# Shaping a helical minibinder against a GYD domain protein

The target was a GYD domain protein from Actinomycetes: MPTFVYLGNYTASGLEGAMRDGFESRVTAVSDLLEAHGGKLLQMGFCLGEYDFVIVADVPDRKTALIAPMVAGAAGTVSVSTIELISAIEMSEVASMAKSSDFRVAGSGGN

The starting design was a minibinder of 81 residues: PTDEELLNFEDMFLIKNFLRLIRDGEKDPEKVARVIVRYIEYGGPSKAFLRVLLKRIEEQLDQEDPVAQRVKAALRRQLAQ

Co-folded model of the target and the binder:
Amino acid sequence: MPTFVYLGNYTASGLEGAMRDGFESRVTAVSDLLEAHGGKLLQMGFCLGEYDFVIVADVPDRKTALIAPMVAGAAGTVSVSTIELISAIEMSEVASMAKSSDFRVAGSGGN
Amino acid sequence: PTDEELLNFEDMFLIKNFLRLIRDGEKDPEKVARVIVRYIEYGGPSKAFLRVLLKRIEEQLDQEDPVAQRVKAALRRQLAQ
Repeated sequence: MPTFVYLGNYTASGLEGAMRDGFESRVTAVSDLLEAHGGKLLQMGFCLGEYDFVIVADVPDRKTALIAPMVAGAAGTVSVSTIELISAIEMSEVASMAKSSDFRVAGSGGN
Repeated sequence: PTDEELLNFEDMFLIKNFLRLIRDGEKDPEKVARVIVRYIEYGGPSKAFLRVLLKRIEEQLDQEDPVAQRVKAALRRQLAQ
């Protein structure tokens, strides 16, 4: 299952709601949404940096990965950046394929 | 101890969020002001929280911003009690 990372910030409405509901209930809500679509919440944390929260989840496909940010975006409670993770195993496969590939690097043709 | 040393994680999380909401000029600045002012006036935040938030607004935000002005006025009223 592909792994996705969601980096989010609260809007005023979302922050007010999270303060009222409690931040643990927001984690449960994210978990429930993912599980309803065949996904699994791996980790969610709140942070003091550029983002308010980070979510790491396994999802069955790219379509499923878009449900949570679309639902949250339509609700106007958060803004979300969506990142797909590529596994080390998959990156090793890519590296193997690249090793046997021909590519004309920009400027490598010389004079 | 400094005011910042008296604050817990949730306090610092809320201060960060309030500063960002004011600075970034959300689509609904009236909602931003209302959420923040209600929190200040609810009577839950400590005086240390109020002083740190006020200081950071003064240091980091445009002092001409109407939301910043409204939030500072609420902070000053609450600190005066």

The site combined a helical stretch of the target, including Ala12, Leu15, Glu16 and Met19, with strands and loops carrying Asn9 to Thr11 and Phe46 to Asp52. The binder's first helix lay across both parts, offering hydrophobic side chains such as Phe9, Phe13 and Leu21, while its Lys16, Asn17 and Arg20 gathered around target Asp52. The second helix brought binder Lys31, Val35 and Arg38 against target Glu16.

All structures were computed, and the effect of each edit was judged from the predicted interface, not measured. Each variant was built on the best design so far, called the incumbent, and compared with it.

## The aromatic patch and the charged flank

The first variant, F9M with E26P and R38L, was predicted to be strongly deleterious. Binder Phe9 had rested against target Phe46, Cys47 and Leu48, whereas methionine reached only Leu48. Leucine at position 38 gave up the salt bridge to target Glu16, and proline may have constrained the binder's loop. Any of these could have contributed.

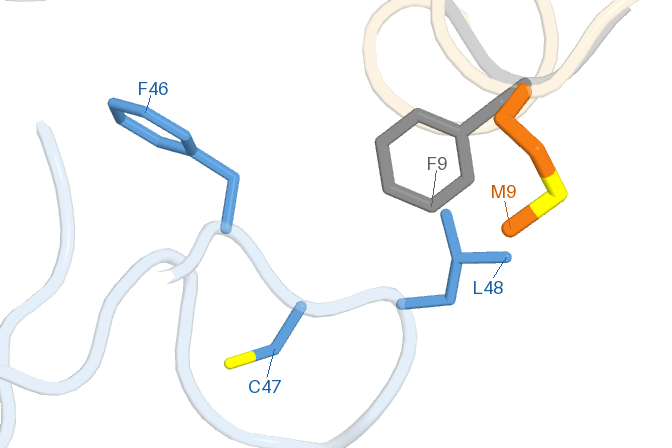
F9M is shown beside target Phe46, Cys47 and Leu48, with the old side chain gray, the new one orange and target residues blue. Only one of the repeated predictions is pictured each time, with dashes for its possible hydrogen bonds; a bond that most other predictions lack is treated as absent in the text.

E26W and K31E together were predicted to be neutral, and the starting design remained the incumbent. Binder position 26 had no lasting target contact in either form. Reversing the charge at position 31 removed a salt bridge to target Glu16, suggesting that this pair added little, as is common where water competes for the charges.

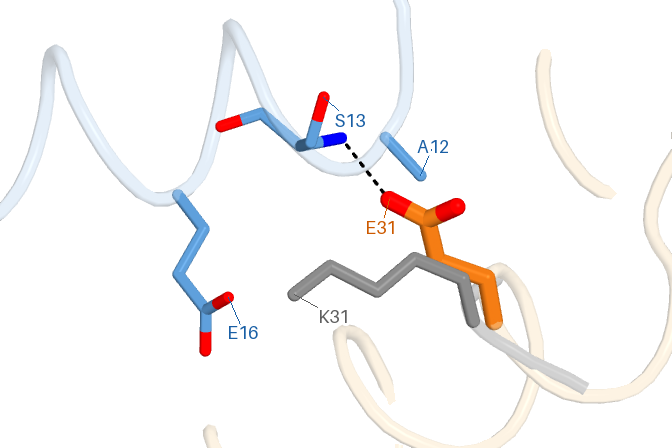
K31E is shown with target Ala12, Ser13 and Glu16.

The prediction for F13L, E26Q and V32A was deleterious. Leucine at binder position 13 still met target Phe46, Cys47 and Leu48, but lost the ring's contacts with Tyr10, Phe23 and Asp52. Binder Asn17 also lost its hydrogen bond to target Asp52. Since the other edited positions hardly engaged the target, the missing ring was the likeliest cause.

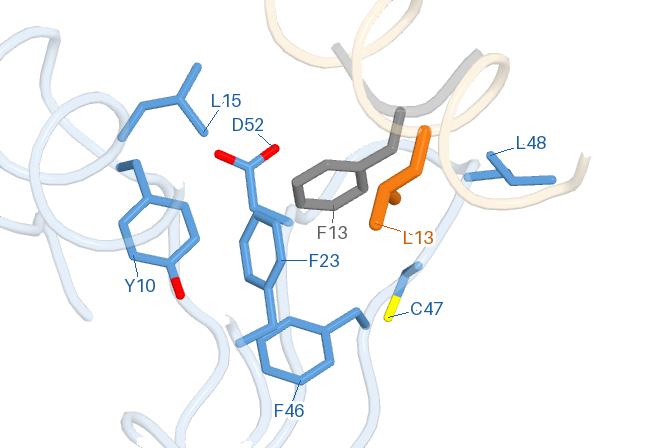
F13L is shown among target residues including Tyr10, Phe23, Phe46 and Asp52.

## The center around target Asp52 and the neighboring loop

Combining N17K, L21E and V35T was predicted to be severely deleterious. The original binder residues had packed against target Leu15, Thr11, Ala12 and Glu16. The variant could not be placed reliably, so its contacts were unknown, although bringing charges onto this partly nonpolar surface would be expected to carry a cost.

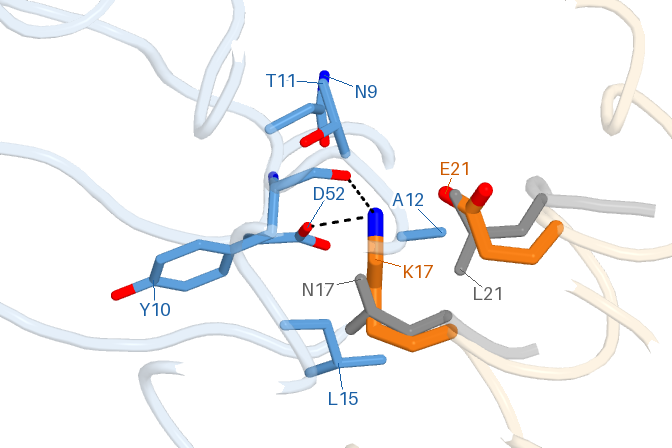
N17K and L21E are shown with target Thr11, Ala12, Leu15 and Asp52.

N17L with R76E was predicted to be beneficial, and both edits passed into a new incumbent. Binder Asn17 had touched target Leu15 and hydrogen-bonded to Asp52; leucine gave up the bond and packed against Tyr10, Leu15 and Asp52. With binder Lys16 and Arg20 already pairing with that carboxylate, nonpolar packing may have been the better use of the position. Binder residue 76 made no lasting target contact, but its effect was not isolated. In this incumbent, binder Glu26 lay against target Thr11 and hydrogen-bonded to the backbone of Ala12.

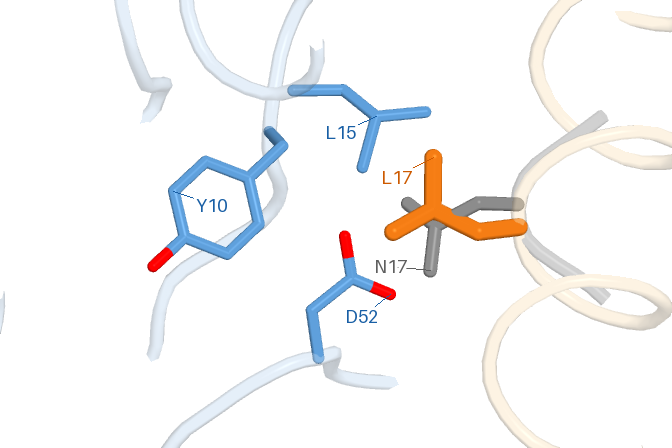
N17L is shown with target Tyr10, Leu15 and Asp52.

For L21Y with E26M, a strongly deleterious effect was predicted. Both edits replaced binder residues that had met target Thr11 and Ala12. Tyrosine may have been too bulky for the space leucine occupied, but no dependable pose emerged to support that reading.

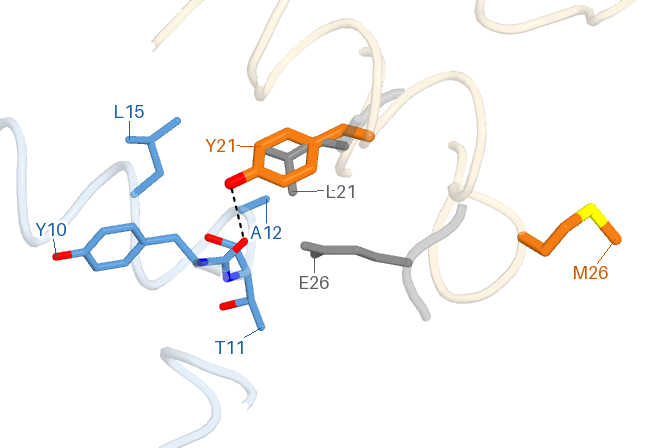
L21Y and E26M are shown with target Tyr10, Thr11, Ala12 and Leu15.

The variant carrying R20K and E26Y was predicted to be deleterious. Lysine at binder position 20 kept the salt bridge to target Asp52 and a hydrogen bond to Asn9, but bonded to the backbone of Glu50 instead of Tyr10. Binder Tyr26 lost the loop's contacts. Charge alone may therefore not replace arginine, whose flat guanidinium group donates hydrogen bonds across a wider span.

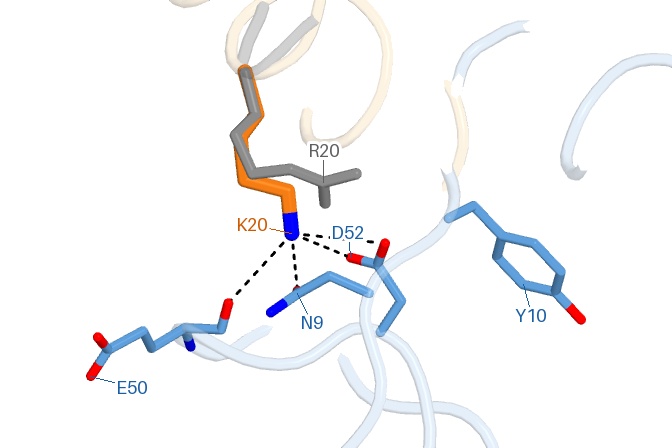
R20K is shown with target Asn9, Tyr10, Glu50 and Asp52.

L14W, L17T and Y39A were jointly predicted to be deleterious. Binder Trp14 packed against target Leu15, Met19 and Phe23, where leucine had made only glancing contact, while binder Ala39 lost a light touch on Met19. Threonine at position 17 restored a hydrogen bond to target Asp52 but left Tyr10. New contacts thus did not guarantee a better design, and the responsible edit remained unclear.

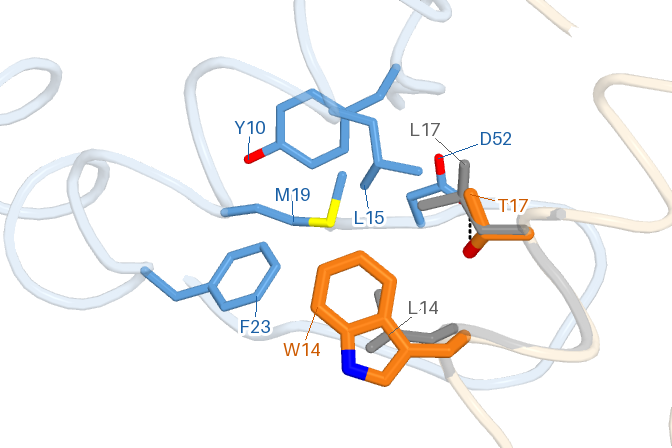
L17T and L14W are shown with target Tyr10, Leu15, Met19, Phe23 and Asp52.

## The two ends of the first helix's contact face

A deleterious effect was predicted for F9V, L21M and E26D. Valine at binder position 9 only grazed target Leu48, leaving Phe46 and Cys47. Binder Met21 exchanged target Thr11 for Leu15, and binder Asp26 kept the backbone hydrogen bond to Ala12 but also left Thr11. Packing had changed at both ends of the contact face, and either could have mattered.

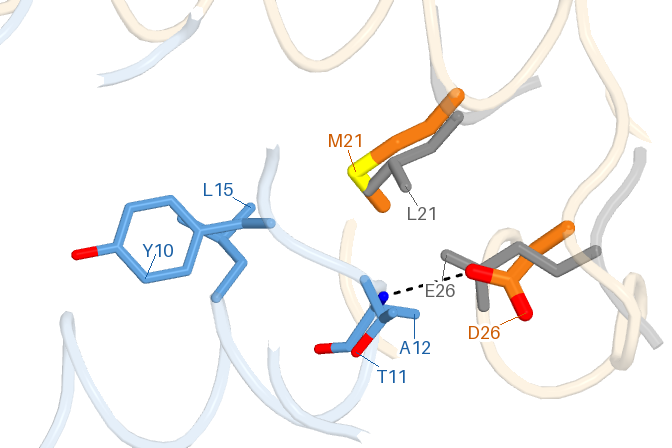
L21M and E26D are shown with target Tyr10, Thr11, Ala12 and Leu15.

Pairing F9M with R20Q was predicted to be highly deleterious. No reliable complex was obtained, so only the old contacts offered clues. The edits removed both the ring that had met target Phe46 and the charge that had paired with Asp52, plausibly loosening separate anchors at once.

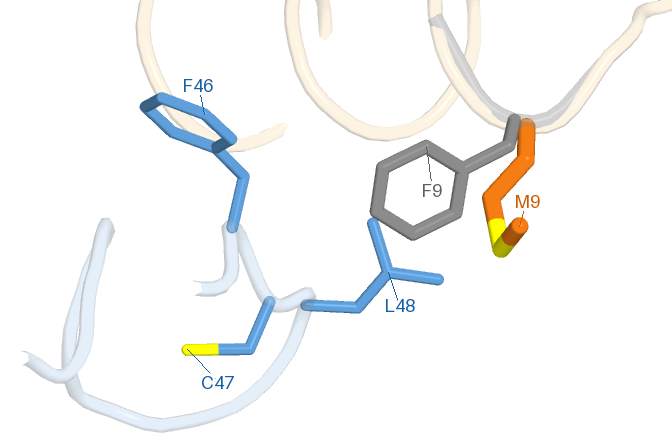
F9M is shown with target Phe46, Cys47 and Leu48, with the variant laid onto the earlier design's pose.

## The second helix beside target Glu16

T2S with K31L came out as neutral in the prediction and was not kept. Binder position 2 did not engage the target. Leucine at position 31 traded the salt bridge to target Glu16 for packing on Ala12 and Ser13, while binder Glu26 lost its contacts. These changes were either minor or offset one another.

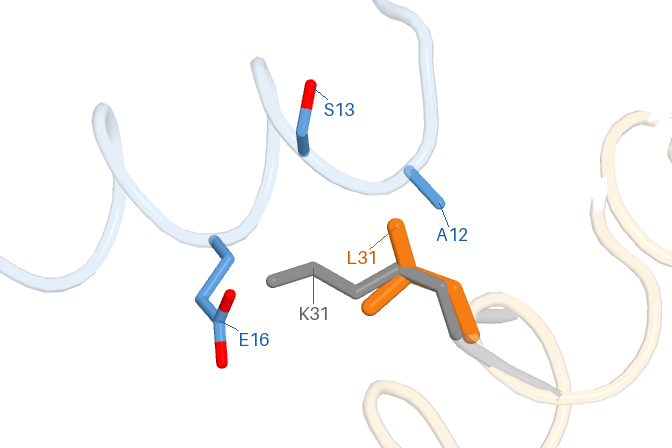
K31L is shown with target Ala12, Ser13 and Glu16.

K31Y and V32I were predicted to be deleterious. Binder Tyr31 packed on target Ala12 and Ser13 and hydrogen-bonded to Glu16, while position 32 still only brushed Ala12. Binder Glu26 again disengaged, and this time binder Val35 also lost target Ala12. The larger side chains may have hindered the second helix from seating closely.

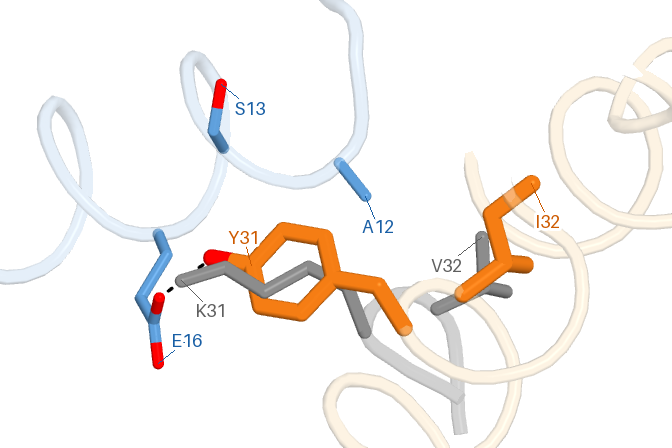
K31Y and V32I are shown with target Ala12, Ser13 and Glu16.

## The surface between target Tyr10 and Leu15

The prediction for L17M with E26Q was deleterious. Methionine met the same target residues as leucine, namely Tyr10, Leu15 and Asp52. Binder Gln26 lost the loop's contacts, and target Cys47 met binder Phe13 instead of Phe9. These shifts did not clearly explain the result, although methionine's flexibility can make it costlier to hold in place.

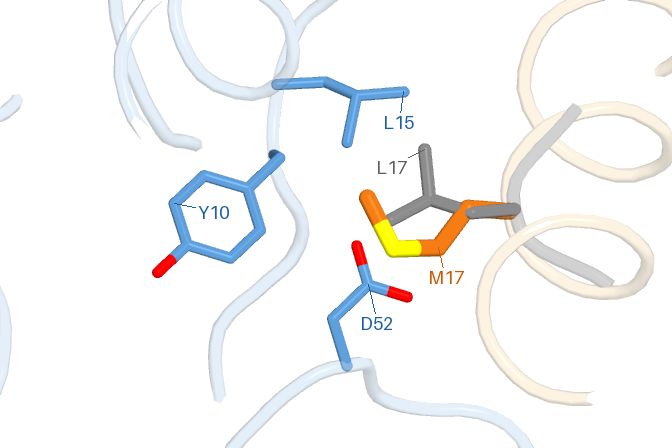
L17M is shown with target Tyr10, Leu15 and Asp52.

Together, L17Q and R20Y were predicted to be strongly deleterious. Binder Gln17 gained a hydrogen bond to target Asp52 but no longer reached Tyr10. Binder Tyr20 merely packed against target Asn9, with none of arginine's hydrogen bonds or its salt bridge. Dismantling that polar network probably mattered, possibly compounded by the polar residue at position 17.

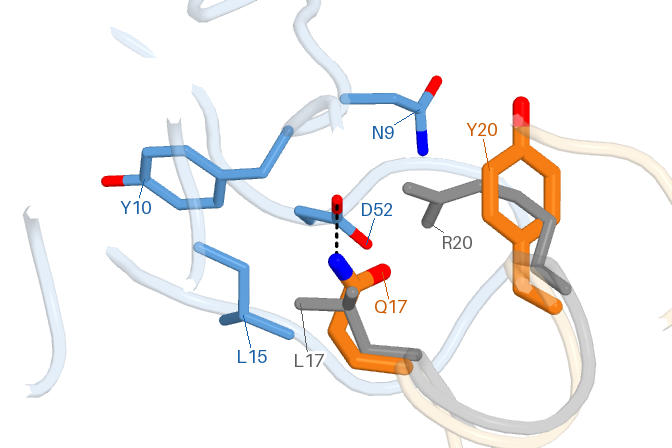
L17Q and R20Y are shown with target Asn9, Tyr10, Leu15 and Asp52.

## The rim of the interface

E26K with R38V was predicted to be neutral, leaving the incumbent in place. The binder lost its loop contacts with target Thr11 and Ala12 and the salt bridge from Arg38 to target Glu16, while binder Phe13 gained target Cys47 and Leu48. The lost contacts appeared dispensable, which pointed toward F9M or the loop proline as the trouble in the first variant.

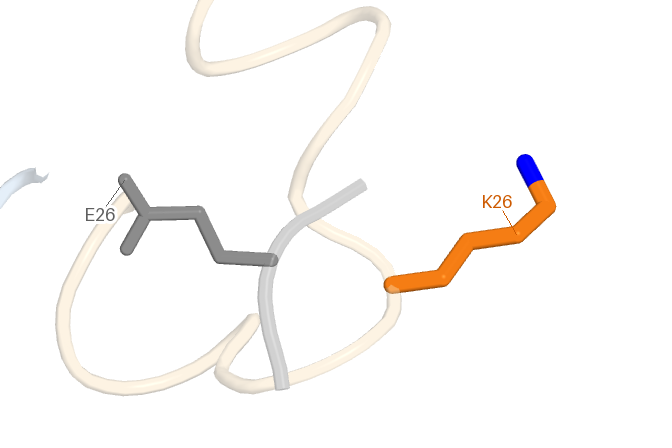
E26K is shown with the old binder laid onto the new pose and no target residue near enough to draw.

A neutral effect was also predicted for M12A with K31L, and neither edit was retained. Even alanine at binder position 12 packed against target Leu48. Binder Leu31 again settled on target Ala12 and Ser13 as Glu26 disengaged, and binder Arg34 took up a salt bridge to target Glu16, suggesting that this flank could exchange partners readily.

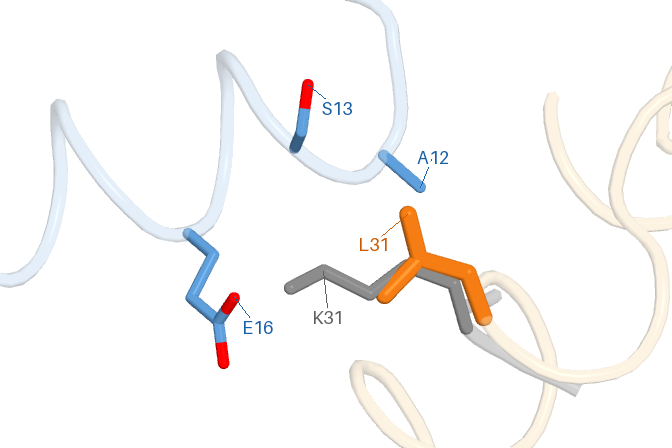
K31L is shown beside target Ala12, Ser13 and Glu16.

## The hydrophobic face from target Leu48 to Leu15

F9D with V35M was predicted to be severely deleterious. Binder Met35 kept valine's contacts and added target Leu15, but binder Asp9 scarcely reached Leu48 and lost Phe46 and Cys47. A small carboxylate is a poor partner for a hydrophobic patch, making F9D the more plausible cause.

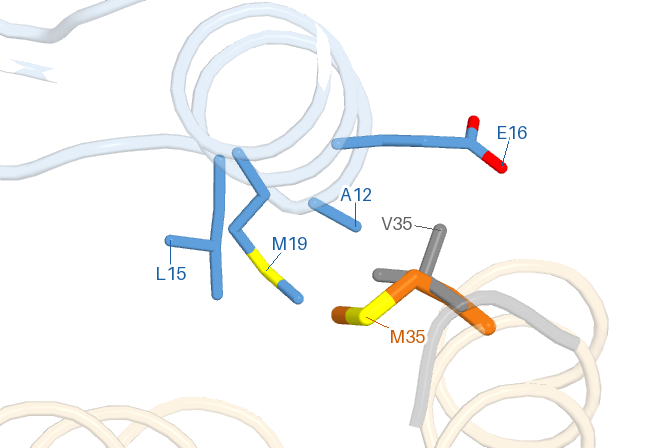
V35M is shown with target Ala12, Leu15, Glu16 and Met19.

For F9I and L14G, the predicted effect was strongly deleterious. Isoleucine at binder position 9, like valine, only skimmed target Leu48, so hydrophobicity without the ring's reach seemed insufficient. Glycine at position 14 removed light contacts with target Leu15 and Met19 and may also have destabilized the binder's helix.

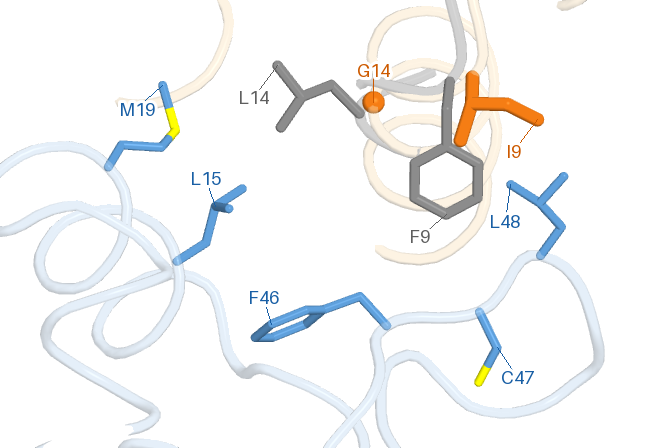
F9I and L14G are shown with target Leu15, Met19, Phe46, Cys47 and Leu48.

M12Q, L17V and K31V were predicted to be beneficial, and this variant became the incumbent. Binder Gln12 packed on target Leu48, which methionine had only grazed, while binder Val31 gave up the salt bridge to Glu16. Valine at position 17 touched only target Leu15, but binder Phe13 regained target Tyr10, and binder Leu14 closed onto Leu15 and Met19. The smaller residue may have let its neighbors settle, though no single edit could be credited.

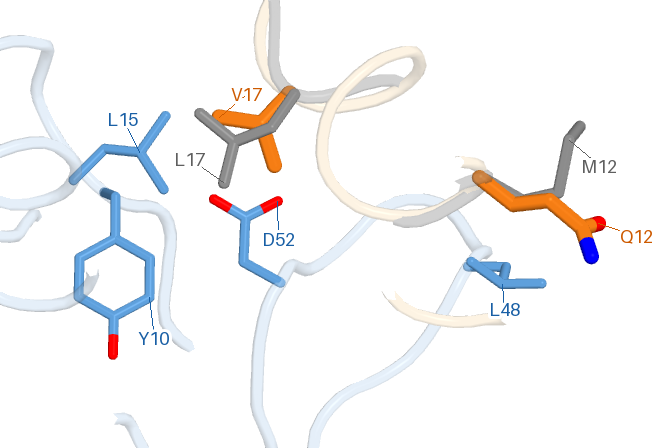
L17V and M12Q are shown with target Tyr10, Leu15, Leu48 and Asp52.

## The interface as a whole

That variant was the best overall and was predicted to be a large improvement on the start, from which it differed by M12Q, N17V, K31V and R76E.

Its sequence was: PTDEELLNFEDQFLIKVFLRLIRDGEKDPEVVARVIVRYIEYGGPSKAFLRVLLKRIEEQLDQEDPVAQRVKAALERQLAQ

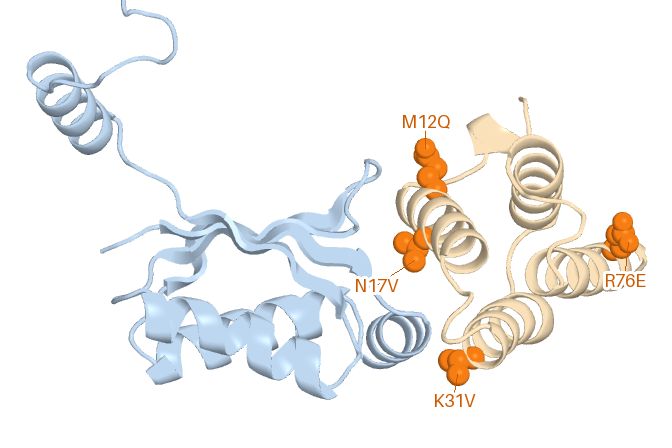
The whole final complex is shown with the target pale blue, the binder pale orange and side chains that differ from the start as orange spheres.

The predictions favored a binder anchored by its first helix. Phenylalanines at binder positions 9 and 13 covered the patch around target Phe46, and Leu21 fitted against target Thr11 and Ala12. Binder Lys16 and Arg20 paired with target Asp52 while hydrogen-bonding to the nearby backbone. Every variant replacing binder Phe9, Phe13, Arg20 or Leu21 fared worse, although always alongside other edits; Lys16 was never varied, so its role rested on contacts alone.

At binder position 17, the favored designs placed a branched, nonpolar leucine or valine against target Leu15. Binder positions 12, 26, 31 and 38 accepted some substitutions, and no individual salt bridge to target Glu16 seemed essential. The predictions argued against removing either anchoring ring, exchanging binder Arg20 even for lysine, or putting a polar side chain at position 17 for the sake of another hydrogen bond.